Reshaping an antibody against an acyl carrier protein

A surface that mixes oily and acidic groups poses a chemical problem: a binder must cover the oily side chains without stripping water from polar groups and leaving them unpartnered. The target here, an acyl carrier protein from the Bacteroidota/Chlorobiota group, offers such a surface, with methionines, leucines and valines bordered by acidic residues. Everything said here about structures and binding is computed rather than measured.

Target sequence: MIEKIKAYIASSISDLQPEEIDVHDDLLGSGIIDSLGMMKLVVFIEAELNVKIPDADMVVEHFMTLGSIMDYLSKREDVHLNQD

Starting antibody Fv: VH: EVQLVQSGAEVKKPGESLRISCKGSGYIFTDDWISWVRQMPGKGLEWMGRIAPENGETNYSPSFQGHVTLSADKSISTAYLQWSSLKASDTAIYYCARNNKPIGNIMDSWGQGTLVTVSS VL: DIQMTQSPSSLSASVGDRVTITCRASQSIGSIFNWYQQKPGKAPKLLIYAAIFKLSGVPSRFSGRLSGTDFTLTISSLQPEDFATYYCQQQYGYLYTFGQGTKVEIK

The predicted pose of the binder on its target:
């Protein structure tokens, strides 16, 4: 899943290569993505996993880094990463 | 608990100098920038600039460049906003806010504000 | 040169109403958009980061949305403590620019 997210950011959001995106980078604060880019990323994730992220889960803690996103997704009961 | 405590209200005359302070606690002061925000009476918020207490680096809003000076004393966890010559138009409430560096430099903790009144 | 147009400048509403406040940026590329609440005599409080993410402790009735260059703050069911002035803010590089504010008043 993380490799798909890196590829999407590289192809559709930023001019970075996937290998230039570290799992611990502050995606918004470092300038890798802007507000529009983050919205696109959320939509991409929802489509890829066929889920809806509830408004209650749209909090900073879950989306600051790729690591945070993956941690959040791995803990959701309606998401089956790489094992579904 | 992150707290920013500002110095008390000031009443000054045009042409006087002034330095107001913002003391941070509950976090490592040198980890985060401090922003200053002006609010003129009955008006909205205006970002003035920010300072990195670690090394004294500053960024100013173009509207405030050359009009105020930001400084910090990291040994006492304090940031300063300073005017060399106040004008009546400097009458406002001035807030300091921490730019939370790990979370995109957002202004998530604010001081209580310092009222500066400049009148003849 | 970044400018923010916030609308409306004021509105009157009743407890339980759905309230929407809109901010439009003159340009949006490379920007982070935030929302703040300010009650009279108090410092501003950050509510929404990056147009869509709530800060810890922000009630679920607050939500943010982005469409093109339009950024909206919605309060789904207005509560007595929500009567305040709301500001949008744009971050671009090291620069921060606030909108002029929207005062939400009791009808």
């Amino acid at each position: 899943m993380i490799e798909k997210i890196k590829a999407y950011i590289a192809s559709s959001i930023s001019d970075l290569q996937p290998e230039e995106i570290d799992v611990h980078d502050d995606l918004l604060g470092s300038g890798i993505i802007d507000s529009l880019g983050m919205m696109k990323l959320v939509v991409f994730i929802e489509a890829e996993l066929n889920v809806k992220i509830p408004d209650a889960d749209m909090v900073v803690e879950h989306f600051m880094t790729l690591g945070s996103i993956m941690d959040y997704l791995s803990k959701r009961e309606d998401v089956h990463l790489n094992q579904d | 608990e992150v707290q920013l405590v500002q110095s008390g209200a000031e009443v000054k005359k045009p042409g006087e100098s002034l330095r107001i302070s913002c003391k941070g606690s509950g976090y490592i002061f040198t980890d985060d920038w401090i922003s200053w925000v002006r609010q003129m009476p009955g008006k909205g918020l205006e970002w003035m600039g920010r300072i990195a207490p670690e090394n004294g680096e500053t960024n100013y809003s173009p509207s405030f460049q050359g009009h105020v000076t930001l400084s910090a004393d990291k040994s006492i966890s304090t940031a300063y906003l300073q005017w060399s010559s106040l004008k009546a138009s400097d009458t406002a409430i001035y807030y300091c806010a921490r730019n939370n560096k790990p979370i995109g430099n957002i202004m998530d903790s604010w001081g209580q504000g310092t009222l500066v009144t400049v009148s003849s | 040169d970044i400018q923010m147009t916030q609308s409306p400048s004021s509105l009157s509403a009743s407890v339980g109403d759905r309230v929407t406040i809109t901010c439009r940026a003159s340009q949006s590329i490379g920007s982070i958009f935030n929302w703040y609440q300010q009650k009279p005599g108090k410092a501003p409080k950050l509510l929404i980061y990056a147009a869509i993410f709530k800060l810890s402790g922000v009630p679920s009735r607050f939500s943010g949305r982005l469409s093109g260059t339009d950024f909206t703050l919605t309060i789904s069911s207005l509560q007595p403590e929500d009567f305040a002035t709301y500001y949008c803010q744009q971050q671009y590089g090291y620069l921060y620019t606030f909108g002029q504010g929207t005062k939400v008043e009791i009808k």

Residues are numbered sequentially along each chain, and binder residues are marked VH or VL. Each design is compared with the parent, meaning the best design so far.

In the starting model, VL makes most of the contacts. Its CDR-L1 backbone hydrogen-bonds to target D34 and S35. In CDR-L2, VL I52 and F53 lie against a nonpolar patch that includes target L28, M38, M39, M58 and V60, while VL K54 pairs with the target backbone. CDR-H3 of VH reaches target D26 and M64.

Q: What happens when VH changes from A to S at position 52?

A: The modelled interaction stays about the same. This CDR-H2 residue has no steady contact with the target in either form, so the added hydroxyl has no evident partner there. Elsewhere, VL I52 picks up target M38, without a clear benefit. The parent is kept.

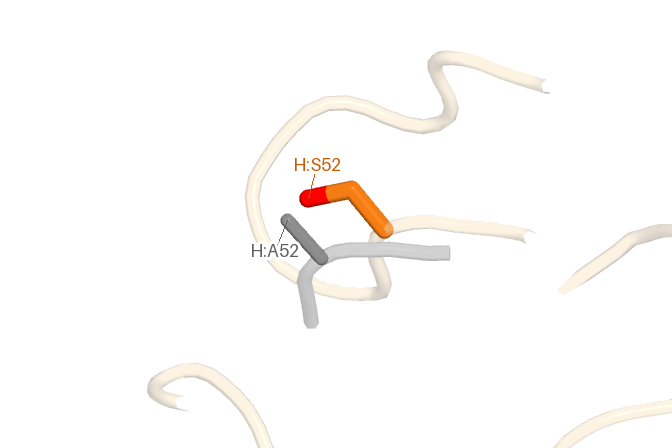
The swap of A to S at VH position 52, with the old side chain gray and the new one orange; target residues, blue in these close-ups, are too distant to appear. The close-ups each come from a single predicted structure, whose polar contacts are dashed; only those that persist from model to model count as bonds in the text.

Q: What does Y to H at position 49 of VL do?

A: Computed binding is essentially unchanged. The tyrosine, a framework residue just before CDR-L2, rests against target L28 and V60. The smaller, more polar histidine keeps only V60, and VL F53 also loses L28. Those contacts with L28 appear dispensable in this setting. The swap is not carried forward.

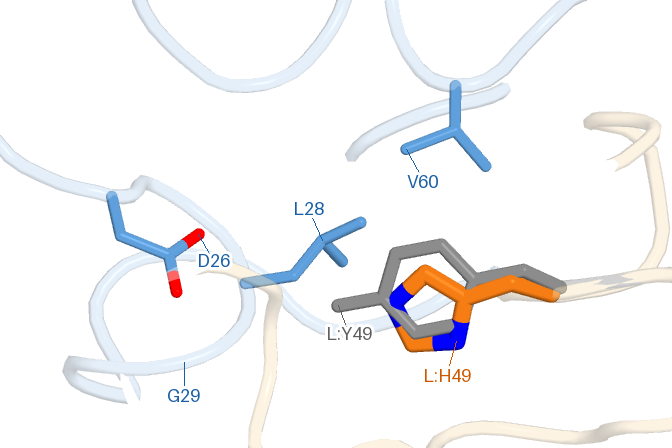
Y to H at VL position 49, with target D26, L28, G29 and V60.

Q: How does the design with P to R at position 102 of VH compare?

A: The modelled interaction gets stronger. Both residues, in CDR-H3, only graze target D26 and M64, so the contacts do not explain the gain. A positive charge may suit the acidic neighborhood, or removing proline may let the loop settle differently. This design becomes the parent.

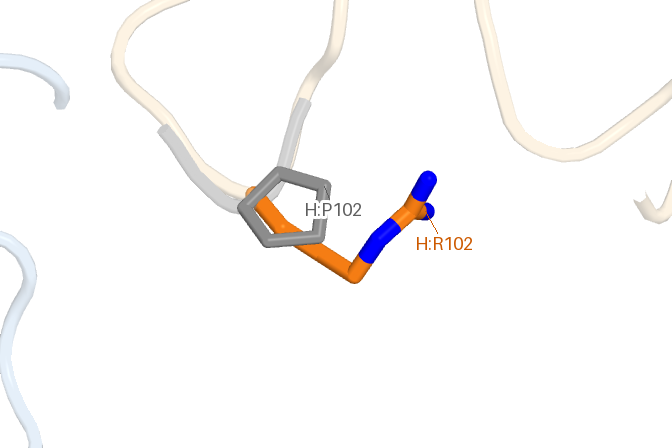
P to R at VH position 102, with no target residue near enough to be drawn.

Q: What follows from Y to N at position 49 of VL?

A: Computed binding goes down. Tyrosine lies against target L28 and V60, whereas with asparagine the prediction finds no reliable placement for the binder. A short polar amide is plausibly a poor cover for these oily side chains, though there are no new contacts from which to check that. The parent stays.

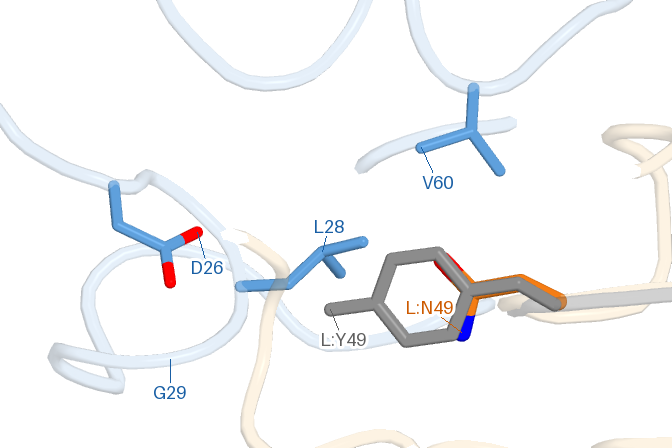
Y to N at VL position 49, shown beside target D26, L28, G29 and V60.

Q: What is the effect of G to A at position 104 of VH?

A: The modelled interaction gets weaker. The glycine backbone hydrogen-bonds to target D26, and alanine trades that bond for a contact with target L28. Contacts also disappear between VH I103 and target M64, VL I32 and target D34, and VL L55 and target V60. Glycine allows close approaches and unusual backbone angles, so even a methyl group may disturb the seating of CDR-H3. Glycine is retained.

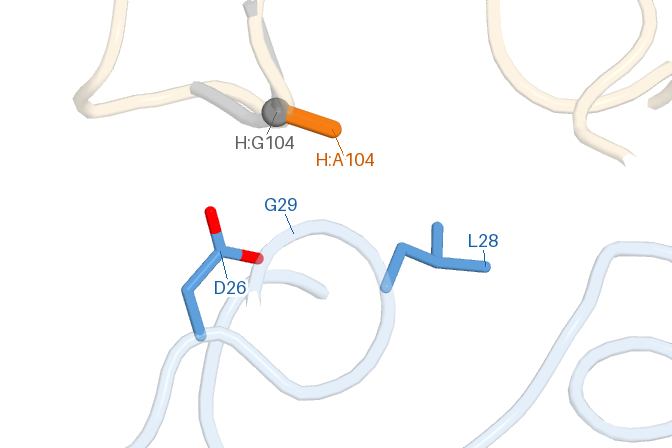
G to A at VH position 104, near target D26, L28 and G29.

Q: And I to L at position 52 of VL?

A: Computed binding goes up. Isoleucine contacts target M39 and M58; leucine keeps both and adds M38. The backbone of VL A50 also gains a hydrogen bond to target S35. Leucine has the same size as isoleucine but branches farther from the backbone, which may fit better among these flexible methionines. The swap joins VH R102 in the new parent.

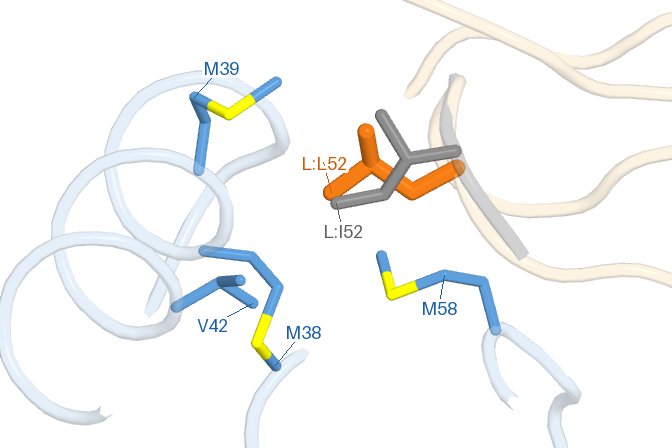
I to L at VL position 52, with target M38, M39, V42 and M58.

Q: What comes of K to R at position 54 of VL?

A: There is no clear change in computed binding. Lysine hydrogen-bonds to the backbone of target D55, pairs its own backbone with target M58 and V60, and lies against V59. Arginine preserves all of this and also bonds to the backbone of target A56. Either long, positive side chain seems to serve, and the extra bond brings no evident advantage. Lysine stays.

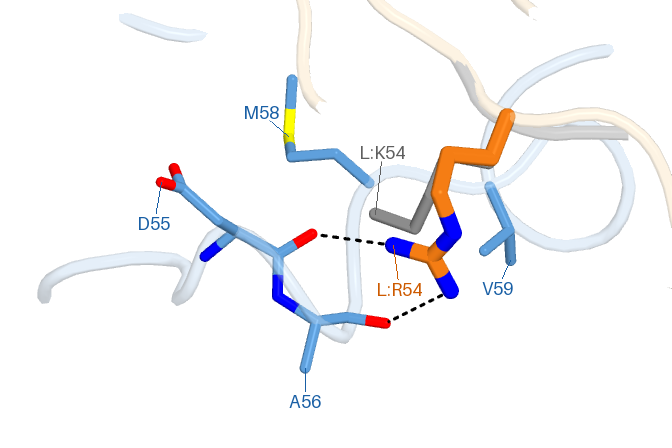
K to R at VL position 54, with target D55, A56, M58 and V59.

Q: How does S to G at position 31 of VL fare?

A: Computed binding falls. Serine makes a backbone-to-backbone hydrogen bond with target S35, which glycine keeps while adding further backbone bonding to that residue. However, VL G30 loses its bond to target D34, and VL A50 loses its bond to S35. Serine may help CDR-L1 hold a shape that supports these neighboring bonds. The swap is dropped.

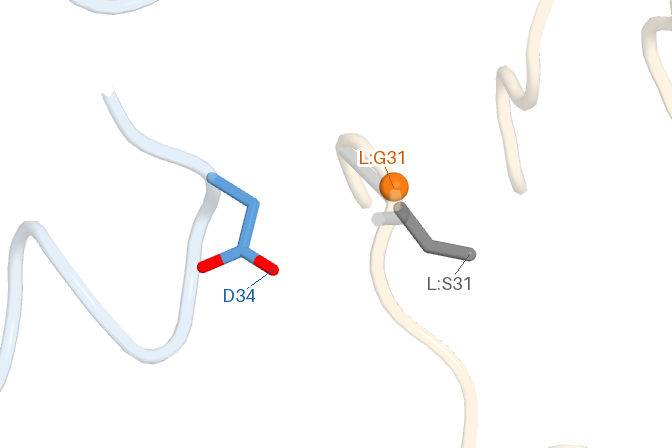
S to G at VL position 31, beside target D34.

Q: What happens with K to F at position 54 of VL?

A: The modelled interaction gets much weaker. Lysine ties CDR-L2 to the target stretch from D55 to V60, but with phenylalanine no dependable pose emerges. The bulky ring cannot donate hydrogen bonds to backbone carbonyls. Since arginine is tolerated, the position probably needs a flexible chain with a positive, hydrogen-bonding tip. The parent is unchanged.

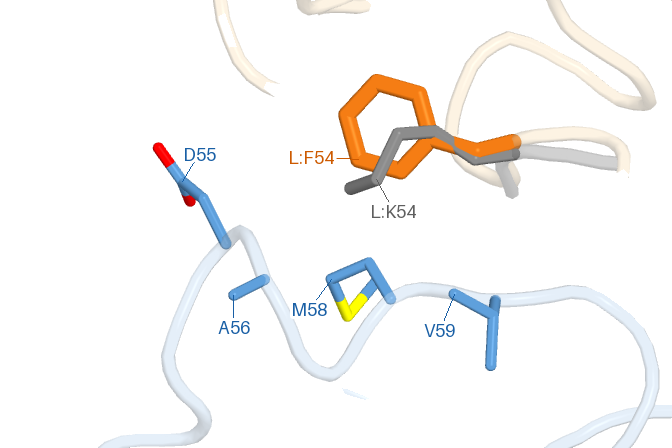
K to F at VL position 54, shown with target D55, A56, M58 and V59.

Q: What about two VL swaps together, Y to K at position 49 and A to Q at position 51?

A: Computed binding goes down sharply. In the parent, the tyrosine meets target L28 and V60, and the alanine just brushes target S35. The new design cannot be placed with confidence. Lysine may bring a charge against oily residues, and glutamine may crowd the region around S35, but their effects cannot be separated. Neither is kept.

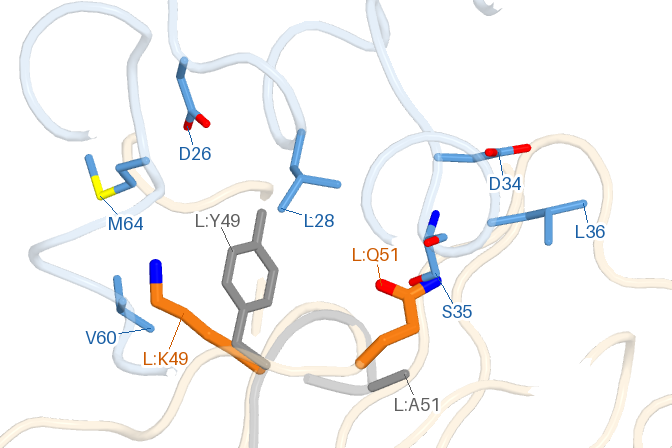
Y to K at VL position 49 and A to Q at VL position 51, laid onto the parent's pose, with target D26, L28, D34, S35, L36, V60 and M64.

Q: What does S to H at position 31 of VL bring?

A: A weaker modelled interaction results. The backbone-to-backbone bond with target S35 survives, so the contacts leave the loss unexplained. With both glycine and histidine falling short, the small polar serine may simply suit the shape of this loop. It remains in place.

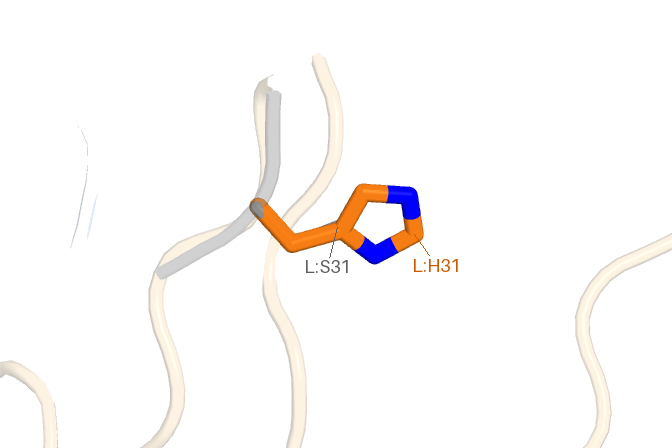
S to H at VL position 31, with no target residue close enough to show.

Q: How does I to Y at position 103 of VH turn out?

A: Computed binding holds about level. Tyrosine rests on target M64, as isoleucine does, while VL L52 loses touch with target M58. The larger ring fits but finds no additional partner in this design. The parent keeps its isoleucine.

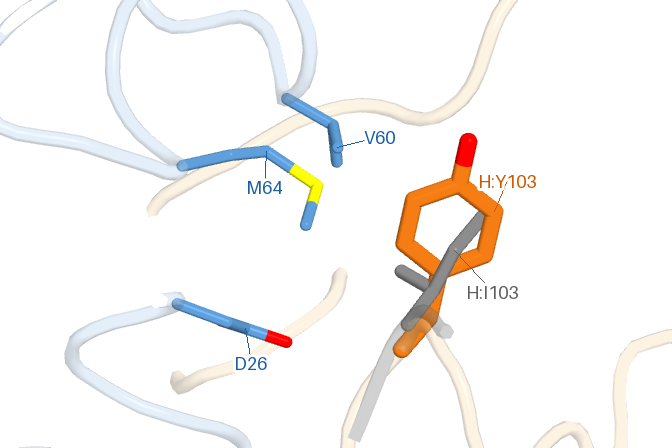
I to Y at VH position 103, with target D26, V60 and M64.

Q: What is the result of Y to F at position 49 of VL?

A: The modelled interaction weakens. Phenylalanine keeps the contacts with target L28 and V60, and VH R102 gains a salt bridge to target D26. Against that, VL I32 loses target D34, VL A50 loses its bond to S35, and VL F53 loses L28. Removing the hydroxyl seems to shift the wider interface, at a cost that the salt bridge does not repay. The swap is discarded.

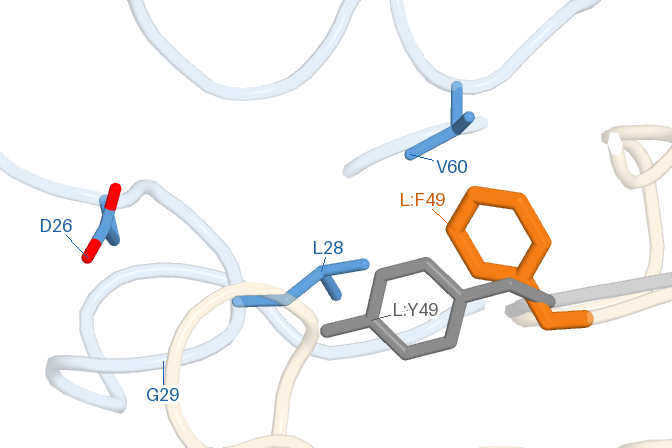
Y to F at VL position 49, next to target D26, L28, G29 and V60.

Q: What is the result of Y to L at position 49 of VL?

A: The modelled interaction strengthens. Leucine keeps target V60 but gives up L28. VL F53 now reaches target V42 and VH R102 lies against target D26, while VL I32 loses L28 and D34 and VL L52 loses M58.

Oiliness alone cannot explain this position, since phenylalanine does worse than tyrosine and histidine about as well. One reading is that a compact nonpolar side chain covers V60 while letting its neighbors settle, whereas rings are more constrained and asparagine covers it poorly. This design becomes the parent.

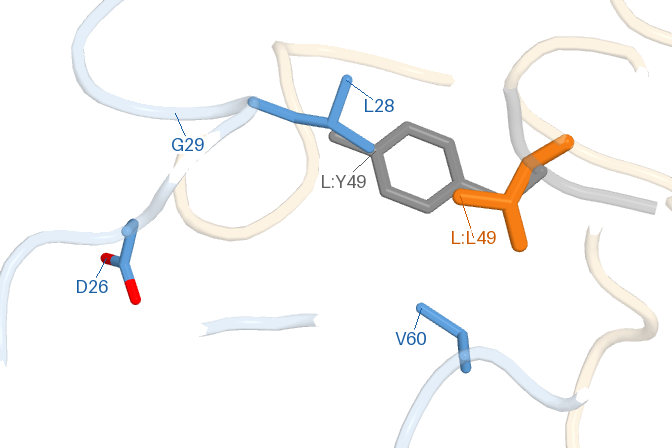
Y to L at VL position 49, alongside target D26, L28, G29 and V60.

Q: What happens when VH takes R to K at position 102 along with I to Y at position 103?

A: Computed binding rises. In the parent, arginine contacts target M64 and forms a salt bridge with D26, whereas lysine only skims D26. Isoleucine at 103 now has just marginal contacts; tyrosine lies against target V60 and M64 and bonds to D26 through its backbone. VL I32 and L49 regain target L28, and VL A50 settles against S35.

The ring may extend the cover over the oily patch. Yet tyrosine alone made no difference in an earlier parent, and lysine is untested alone, so neither swap can take the credit. Both are carried forward.

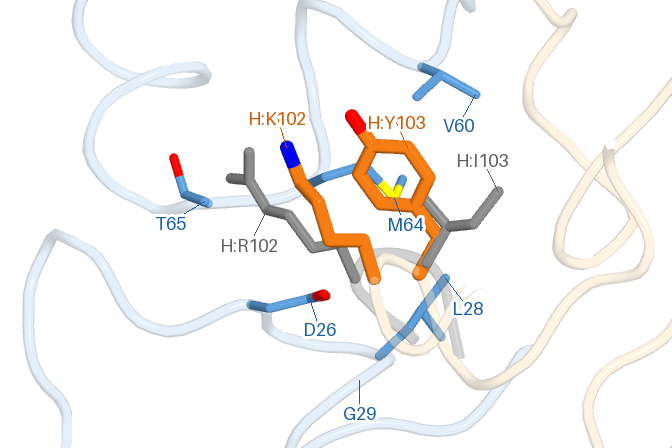
R to K at VH position 102 and I to Y at VH position 103, with target D26, L28, G29, V60, M64 and T65.

Q: What does L to M at position 55 of VL do?

A: The modelled interaction gets stronger. Leucine sits against target V60, while methionine has only a glancing contact with it. Next door, VL S56 gains a hydrogen bond to target E61. The unbranched, flexible methionine may give the end of CDR-L2 room to make that bond. The swap is kept.

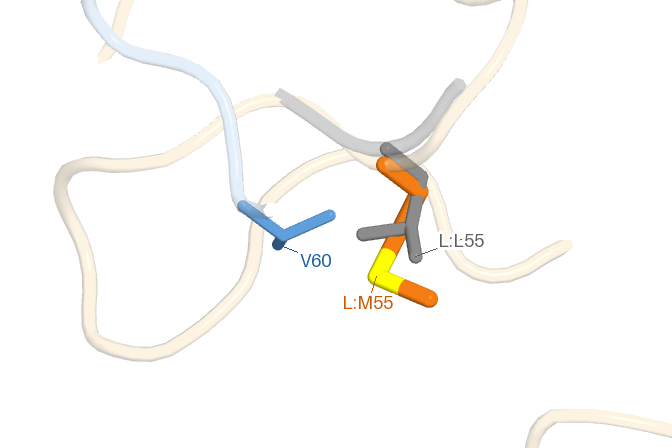
L to M at VL position 55, beside target V60.

This last design is the best overall, with far stronger computed binding than the start and a confidently predicted interface. It carries P to K at position 102 and I to Y at position 103 of VH. In VL it carries Y to L at position 49, I to L at position 52 and L to M at position 55.

Final antibody Fv: VH: EVQLVQSGAEVKKPGESLRISCKGSGYIFTDDWISWVRQMPGKGLEWMGRIAPENGETNYSPSFQGHVTLSADKSISTAYLQWSSLKASDTAIYYCARNNKKYGNIMDSWGQGTLVTVSS VL: DIQMTQSPSSLSASVGDRVTITCRASQSIGSIFNWYQQKPGKAPKLLILAALFKMSGVPSRFSGRLSGTDFTLTISSLQPEDFATYYCQQQYGYLYTFGQGTKVEIK

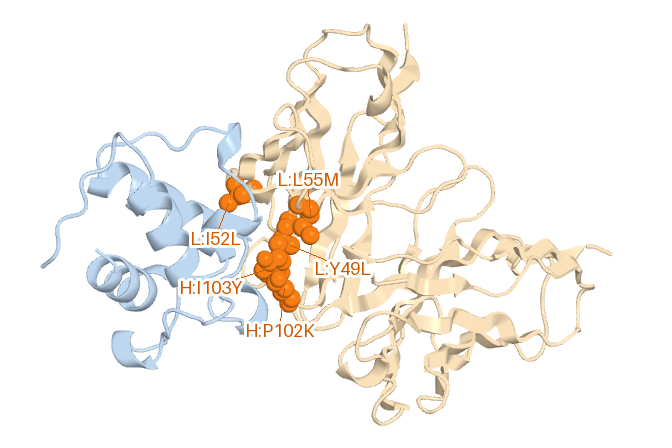
The whole final complex, with the target pale blue, the binder pale orange and the side chains that differ from the start as orange spheres.

Q: What does this target want from a binder?

A: The predictions favor well-fitted nonpolar side chains at the center. VL F53, never varied here, spans target M38, V42, M58 to V60, F63 and M64. Around it, leucine is favored at VL 52 against target M38 and M39, and at VL 49 against target L28, V60 and M64. Flexible methionine suits VL 55, beside the bond from VL S56 to target E61.

At the rim, they favor hydrogen bonds involving the backbone. VL 54 calls for lysine or arginine to engage the target stretch from D55 to V60. Serine is preferred at VL 31, where CDR-L1 meets target D34 and S35. In CDR-H3, the favored combination is VH K102, Y103 and G104, with the tyrosine reaching target D26, V60 and M64.

The models argue against phenylalanine at VL 54, asparagine or phenylalanine at VL 49, lysine at VL 49 together with glutamine at VL 51, glycine or histidine at VL 31, and alanine at VH 104. An added hydrogen bond or salt bridge does not by itself raise computed binding, so each swap is best judged together with what happens to its neighbors.